# A nanobody at the surface of a Haloferacales acyltransferase

The target is an acyltransferase from Haloferacales.

Target sequence: MGIIGPASILHVEGNFSIGDSYVNSHARILCGDEITIGDDVAIAWNVEILDDDRHEISIGGTTSEQTAPITIEDDVWIGHDVSIHKGVTIHEGSVVASDSVVTSDVPSNTLAAGTPAEVIRENVSWGGSE

Starting nanobody, numbered sequentially like the target: QVQLQESGGGLVQAGGSLRLSCAASGTISSTDEIGWYRQAPGKEREFVATILDFDPKLYADSVKGRFTISRDNAKNTVYLQMNSLKPEDTAVYYCAVRNLATRSDPYWGQGTQVTVSS

Co-folded model of the target and the binder:
């Protein structure tokens, strides 16, 4: 059972699912197609998850693909103020550093950071008691 | 700009423990990463552990479960508790800071020698 923190906006026109995970405050989740969040995912505050880029919304015009699904697999940690774009899979055990913009997949057990996010460290594990 | 001073290295028998300290002076931003790297003779410098502000602690697979990184914000100091030390942990250990948001190059400390005897 997932928890979505206060002052968050969840707008679902498609299929949204979340496992035993935590989303902190002020999240913005716009699901036009499909957003799947697995188990043991920790998402910090002010994170934006949008499977819709709005750029391709056709109001009186011709458009191509507007949405693409987002998958956040198990044991992922996403830092504060991260933006996750359509079509991205963030694989198990990875970490996305705060203030990153994720426009492509993040491989398992890696640290990705920046705008756009790129893998900067491989073969890592997050956690441990603080 | 930021200056880093490592301490706590030394000679220890296998199975033993050491605690390294990295005292930072200067400003550390919320998107900076402070962590530990090591370089054994004839090898490339490799990641050991890092701690991010408000983010998780990350460990290399080779040290997970044996090493613990921690931070004392009041002293602006990052620690590496190294338990169950092995001869292959022998290296110069470097503290480093880098900005993850910009993916900056690391700024390195001078290093501290850790030698683990069998």
């Amino acid at each position: 059972m997932g928890i979505i923190g206060p002052a968050s906006i969840l707008h679902v026109e498609g299929n949204f699912s979340i496992g035993d995970s935590y989303v902190n405050s002020h999240a913005r989740i716009l699901c036009g197609d499909e957003i799947t969040i697995g188990d043991d995912v920790a998402i910090a505050w002010n994170v934006e998850i949008l499977d819709d880029d709005r750029h391709e919304i056709s109001i009186g015009g011709t458009t191509s693909e507007q949405t693409a699904p987002i998958t956040i697999e198990d044991d992922v940690w996403i830092g504060h103020d991260v933006s996750i774009h359509k079509g991205v899979t963030i694989h198990e055990g990875s970490v996305v550093a705060s203030d990153s913009v994720v426009t492509s997949d993040v491989p398992s057990n890696t640290l990705a950071a920046g705008t756009p996010a790129e893998v900067i460290r491989e073969n890592v594990s997050w956690g441990g008691s603080e | 700009q930021v200056q880093l001073q490592e301490s706590g290295g030394g000679l220890v028998q296998a199975g033993g423990s050491l605690r390294l300290s990295c005292a930072a002076s200067g400003t550390i931003s919320s998107t900076d990463e402070i962590g530990w790297y090591r370089q054994a003779p004839g090898k490339e410098r490799e990641f050991v552990a890092t701690i991010l502000d408000f983010d998780p602690k990350l460990y290399a697979d080779s040290v997970k479960g044996r090493f613990t990184i921690s931070r004392d914000n009041a002293k602006n100091t990052v620690y590496l508790q190294m338990n169950s030390l092995k001869p292959e942990d022998t290296a110069v250990y470097y503290c480093a800071v880098r900005n993850l948001a910009t993916r900056s190059d690391p700024y390195w400390g001078q290093g501290t020698q850790v030698t683990v005897s069998s």

All structures and binding outcomes here are computed, and none has been tested by experiment.

## CDR2 and the target's C-terminal strand

The predicted outcome of K57P is a loss of binding to the target. In the binder's CDR2, K57 makes a backbone hydrogen bond with target G127, whereas proline only grazes target S125, W126 and G127. The neighboring binder P56 also loses target V95, so consecutive prolines may constrain the loop unfavorably. The starting design remains the template, the best design so far, from which each mutant is made.

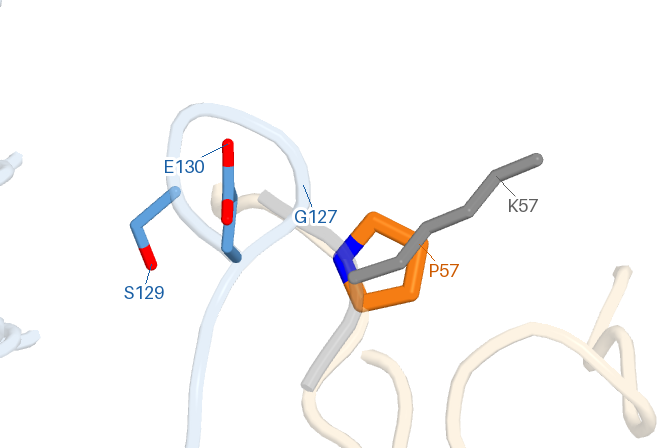
K57P near target G127, S129 and E130, with the old side chain gray, the new one orange and target residues blue. In every panel, a dashed line is a polar contact in that particular model; only those that persist from model to model count as bonds in the text.

With K57R, the modelled association with the target seems to hold. Arginine preserves the backbone bond to G127 and adds a salt bridge to target E130. That partner ends the target chain and may be too mobile to contribute much. The template keeps K57.

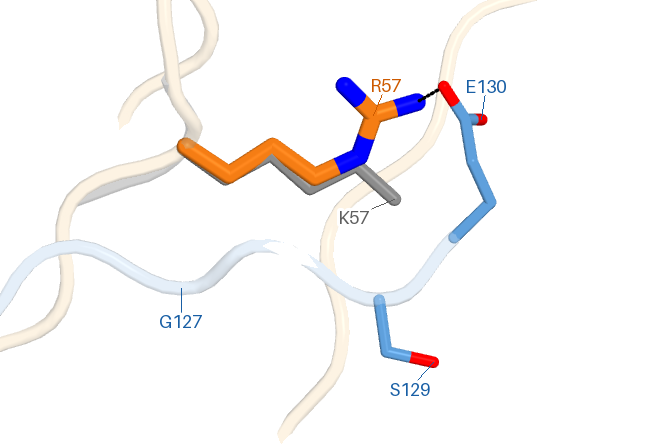
K57R with target G127, S129 and E130.

Y59H in the binder is expected to leave affinity intact. Tyrosine and histidine both bond backbone to backbone with target S125, an interaction that does not require a particular side chain. The template is unchanged.

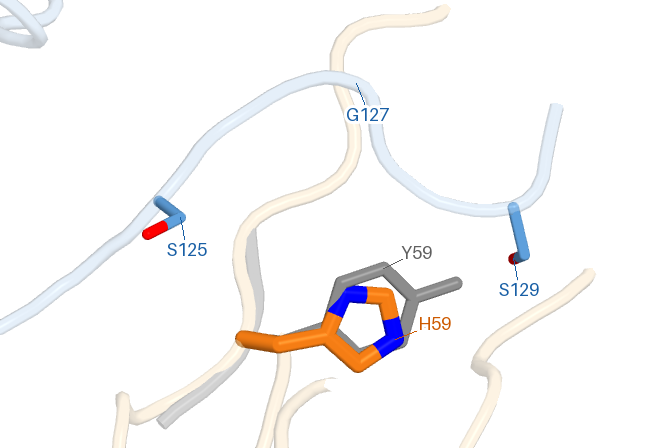
Y59H with target S125, G127 and S129.

When L58I modifies the binder, its predicted affinity rises. Leucine rests against target V95 and L111, and isoleucine keeps these contacts while also reaching V124. Branching closer to the backbone may fit this hydrophobic patch better in the present loop, although nearby hydrogen bonds also shift. I58 enters the template.

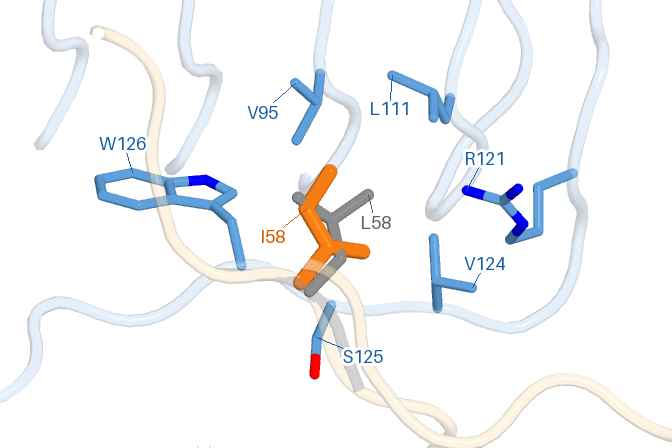
L58I among target V95, L111, R121, V124, S125 and W126.

Built from this template, the D55E/Y59D mutant is predicted to be the weaker binder. Glutamate retains the hydrogen bonds of D55 to target S98 and adds contact with W77, while D59 keeps the backbone bond to S125. Binder K64 loses its hydrogen bond to the backbone of target W126, but it also did so in the tolerated Y59H mutant. The contacts leave the decline unexplained, and neither mutation is retained.

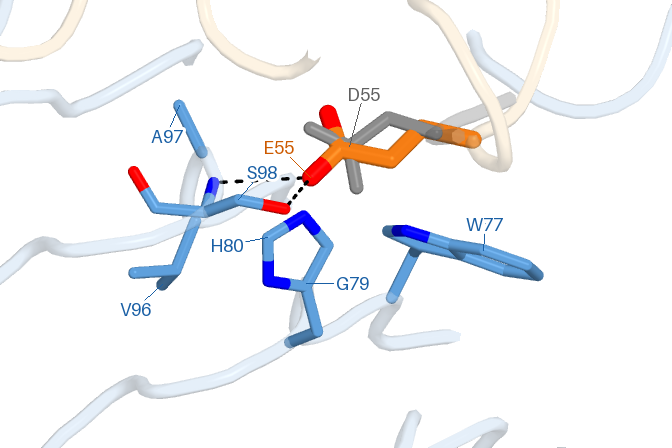
D55E near target W77, H80 and S98.

## The CDR3 tip and the tryptophan surface

With A101I in place, computed binding is about the same as for the template. Alanine in CDR3 only brushes target G114 and T115. Isoleucine reaches target D99, a charged partner poorly suited to a hydrocarbon side chain, and binder L100 loses target I120. A101 stays.

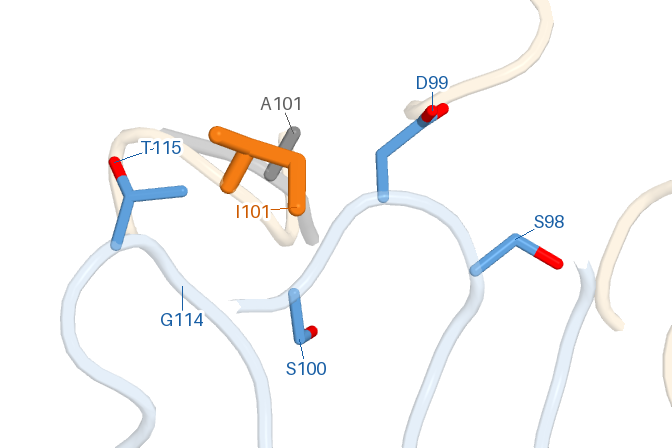
A101I near target D99, G114 and T115.

The outcome of P56V is a predicted gain in binding. Proline lies against target W77, V95 and W126, and valine retains both tryptophans. Around it, binder F54 gains target A44 and W77, and binder S30 forms a hydrogen bond to target H80, although binder D55 releases S98. Removing the proline ring may let the loop settle differently while keeping a compact hydrophobic group against the aromatic surface. V56 is carried forward.

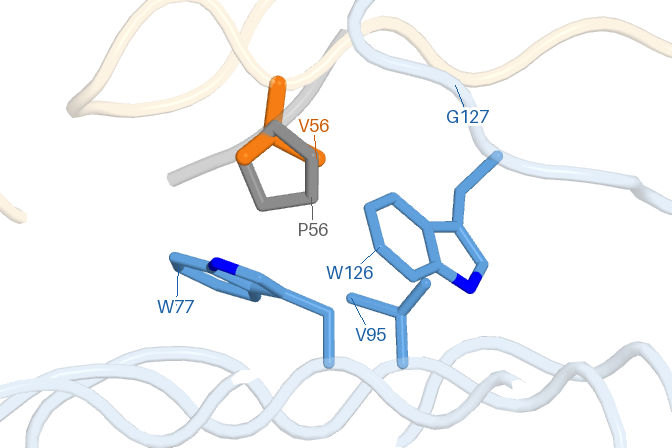
P56V with target W77, V95, W126 and G127.

With F54P and Y59F together, the modelled association seems to deteriorate. F54 covers target A44, W45 and W77, whereas proline scarcely reaches W77. F59 maintains the backbone bond to S125. Lost aromatic packing is a plausible cause, but the two mutations are not tested separately, and the template keeps neither.

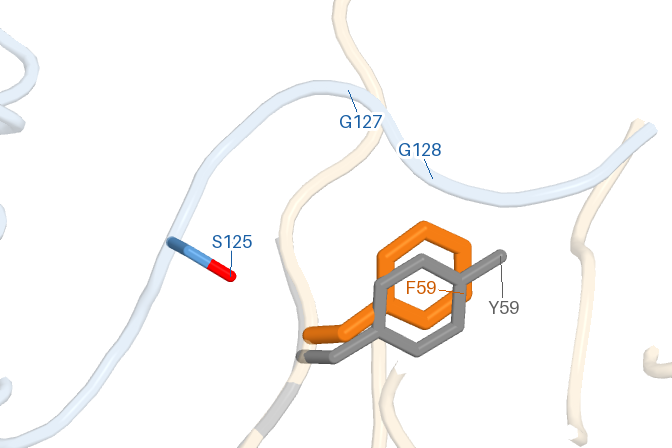
Y59F with target S125, G127 and G128.

K57P with I58L is expected to raise affinity. Proline keeps the backbone bond that lysine made to G127 and also fits against that glycine. Leucine gives up the isoleucine's contact with target V95, keeps L111 and V124, and adds S125 and W126. Binder L52 and D53 now meet target W77, while F54 withdraws from the aromatic surface. This mutant becomes the template.

It differs from the earlier K57P mutant only in having valine at position 56. Proline at 57 therefore appears to suit the loop when another proline does not precede it, and the preferred side chain at 58 may likewise depend on its neighbors.

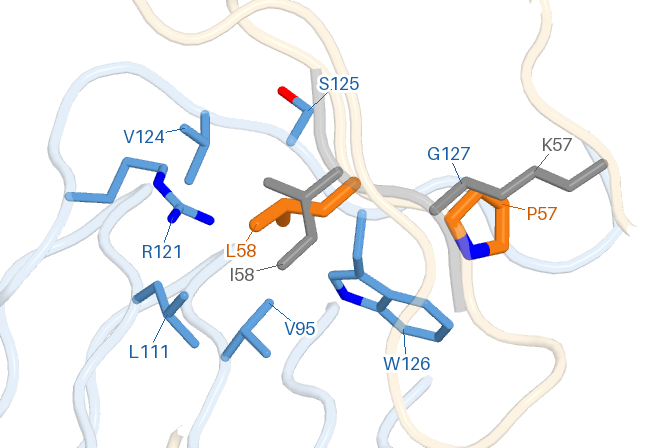
I58L and K57P with target V95, L111, V124, S125, W126 and G127.

## Charged and polar side chains across the interface

When E33D modifies the binder, its predicted affinity falls. In CDR1, E33 forms a salt bridge with target R121. Aspartate carries the same charge but is one methylene shorter and makes only marginal contact, suggesting that reach matters as well as charge. The template retains E33.

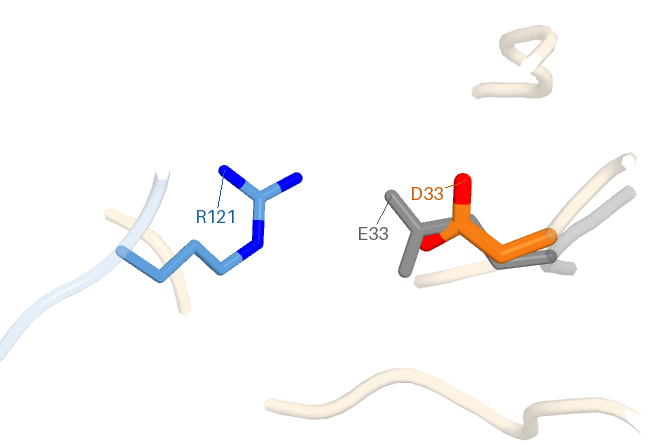
E33D opposite target R121.

The D53L mutant is also computed to bind more weakly than the template. In CDR2, aspartate touches target W77, while leucine spreads across W45, W77 and H80. Although hydrophobic packing against these rings looks reasonable, it brings no benefit, and the contacts do not show why. D53 stays.

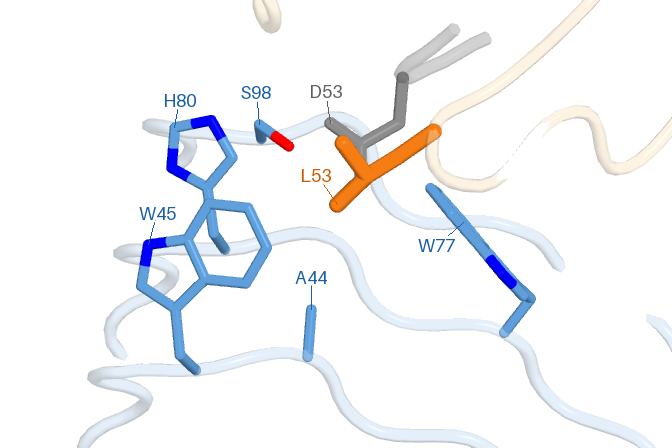
D53L with target A44, W45, W77, H80 and S98.

With A101Q and R103H in place, predicted binding is weaker than for the template. Where alanine made little contact, glutamine touches target D99 and hydrogen-bonds to target S100 and the backbones of S98 and G114. Binder R103, however, had formed a salt bridge with target E118, bonded to the backbones of A113 and P116, and lain along A113, E118 and I120. Histidine preserves only the bond to A113. The loss at 103 probably outweighs the additions at 101, and neither mutation is kept.

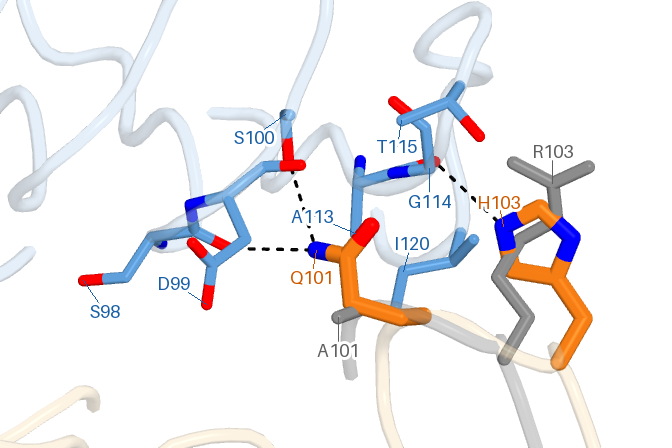
R103H and A101Q near target S98, D99, S100, A113, G114 and I120.

The predicted outcome of D53E is a loss of binding. Glutamate exchanges the contact with W77 for hydrogen bonds to target H80 and S98. Meanwhile, in CDR1, binder S30 loses H80 and binder T31 loses target D99. Both leucine and glutamate fare worse than aspartate, which may indicate a preference for a short side chain. The template is unchanged.

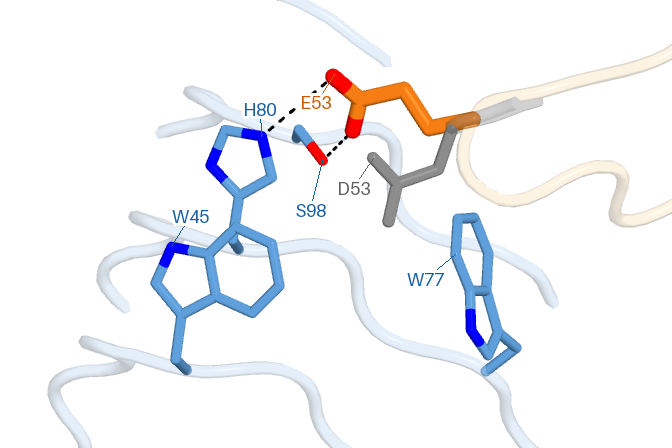
D53E with target W45, W77, H80 and S98.

## The contact loops of CDR1, CDR2 and CDR3

With V56Y and A101N, the modelled association seems to deteriorate sharply. Valine touches target W77 in this template, and tyrosine touches both W77 and W126. Asparagine, like alanine, only skims the target around S98, D99 and G114, while binder R103 loses its packing against A113. A bulky ring at 56 could strain the fit, but the contacts neither account for so large a decline nor assign it to one mutation. Both are discarded.

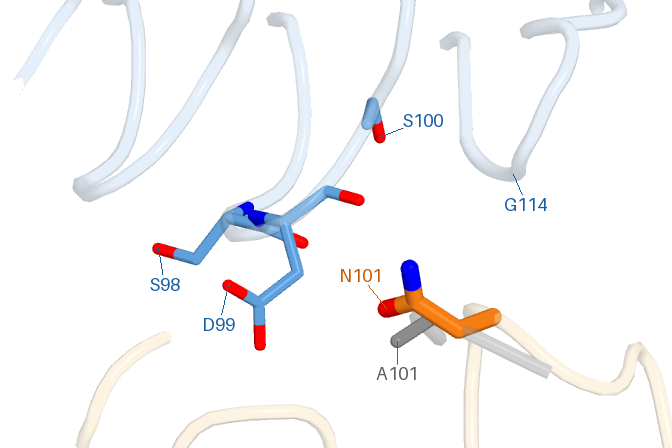
A101N near target S98, D99, S100 and G114.

R103V in the binder is expected to lower affinity. Valine still touches target A113, but it has neither the length to reach I120 nor the guanidinium group that pairs with E118 and bonds to the target backbone. This single mutation supports the inference that arginine's combination of reach, charge and hydrogen bonding matters here. R103 is retained.

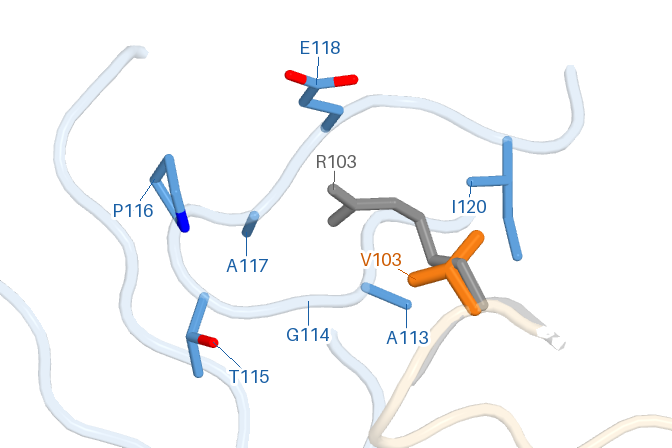
R103V with target A113, P116, E118 and I120.

When P57I modifies the binder, its computed affinity falls. Isoleucine keeps the backbone bond to target G127 but loses proline's close fit against it. Binder L58 also loses target V124 and S125, and binder D61 loses its backbone bond to target N123. Following V56, proline may hold this segment in a shape that matches the target strand. The template keeps P57.

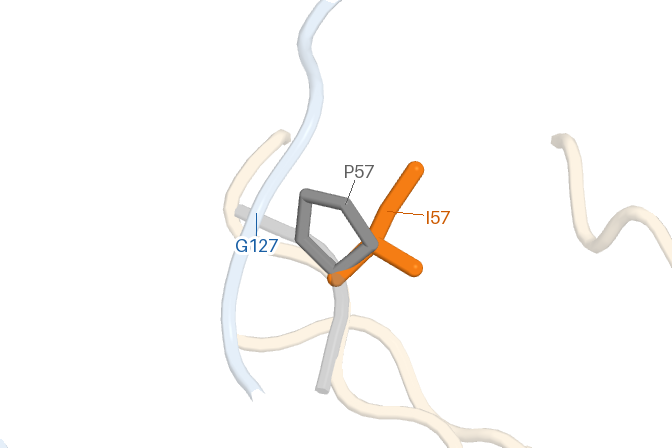
P57I beside target G127.

The E33Q/R103S mutant is predicted to be by far a weaker binder than the template. Glutamine removes the charge that paired with target R121, and serine removes the long, positive side chain that paired with target E118. The complex can no longer be modelled reliably, so no new contacts can be assigned. The result is consistent with the separate losses from E33D and R103V, and the template stands.

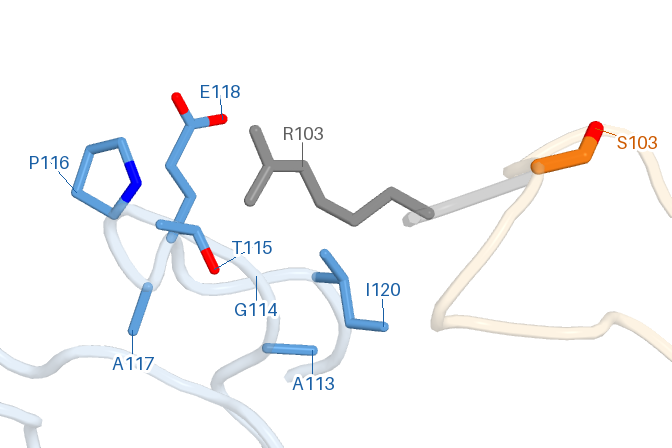
R103S, with the mutant laid onto the template's pose, near target A113, P116, E118 and I120.

## The complete interface

The best design overall is the template established by K57P/I58L. Because position 58 has returned to leucine, it differs from the start only by P56V and K57P. Its interface is modelled with confidence, and it is predicted to bind far better than the starting nanobody.

Final sequence: QVQLQESGGGLVQAGGSLRLSCAASGTISSTDEIGWYRQAPGKEREFVATILDFDVPLYADSVKGRFTISRDNAKNTVYLQMNSLKPEDTAVYYCAVRNLATRSDPYWGQGTQVTVSS

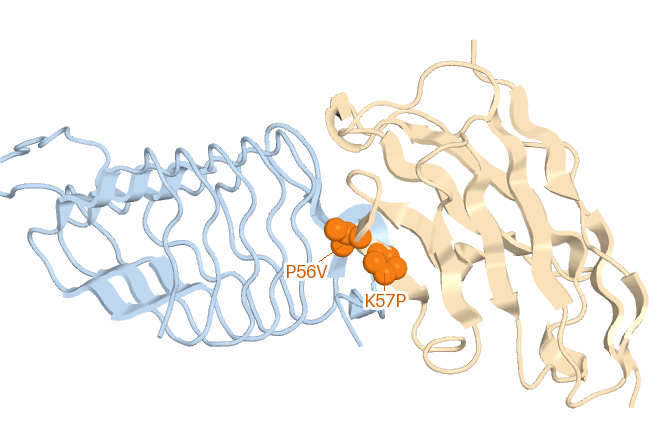
The final complex, with the target pale blue, the binder pale orange and the side chains that differ from the start shown as orange spheres.

For this target, the predictions favor two charged anchors on the binder. Glutamate at 33 reaches target R121, which also contacts the binder's framework residues Y37 and F47. Arginine at 103 pairs with target E118 and bonds to the backbones of A113 and P116. Shortening either side chain is disfavored, and neutralizing both is strongly disfavored.

In CDR2, the predictions favor a compact valine at 56 against target W77, proline at 57 against G127, and an aliphatic side chain at 58 over L111 and V124. Binder positions 57, 59 and 61 pair with the target through their backbones, and 59 tolerates histidine. In CDR3, binder L100 supplies hydrophobic contact with target A97 and L111, while enlarging A101 shows no advantage.

Consecutive prolines at 56 and 57 and larger side chains at 53 are best avoided, and tyrosine at 56 is suspect, although it appears only alongside another mutation. Additional contacts often bring no predicted gain, so the priority is to preserve both salt bridges and the fit of CDR2 along the target strand.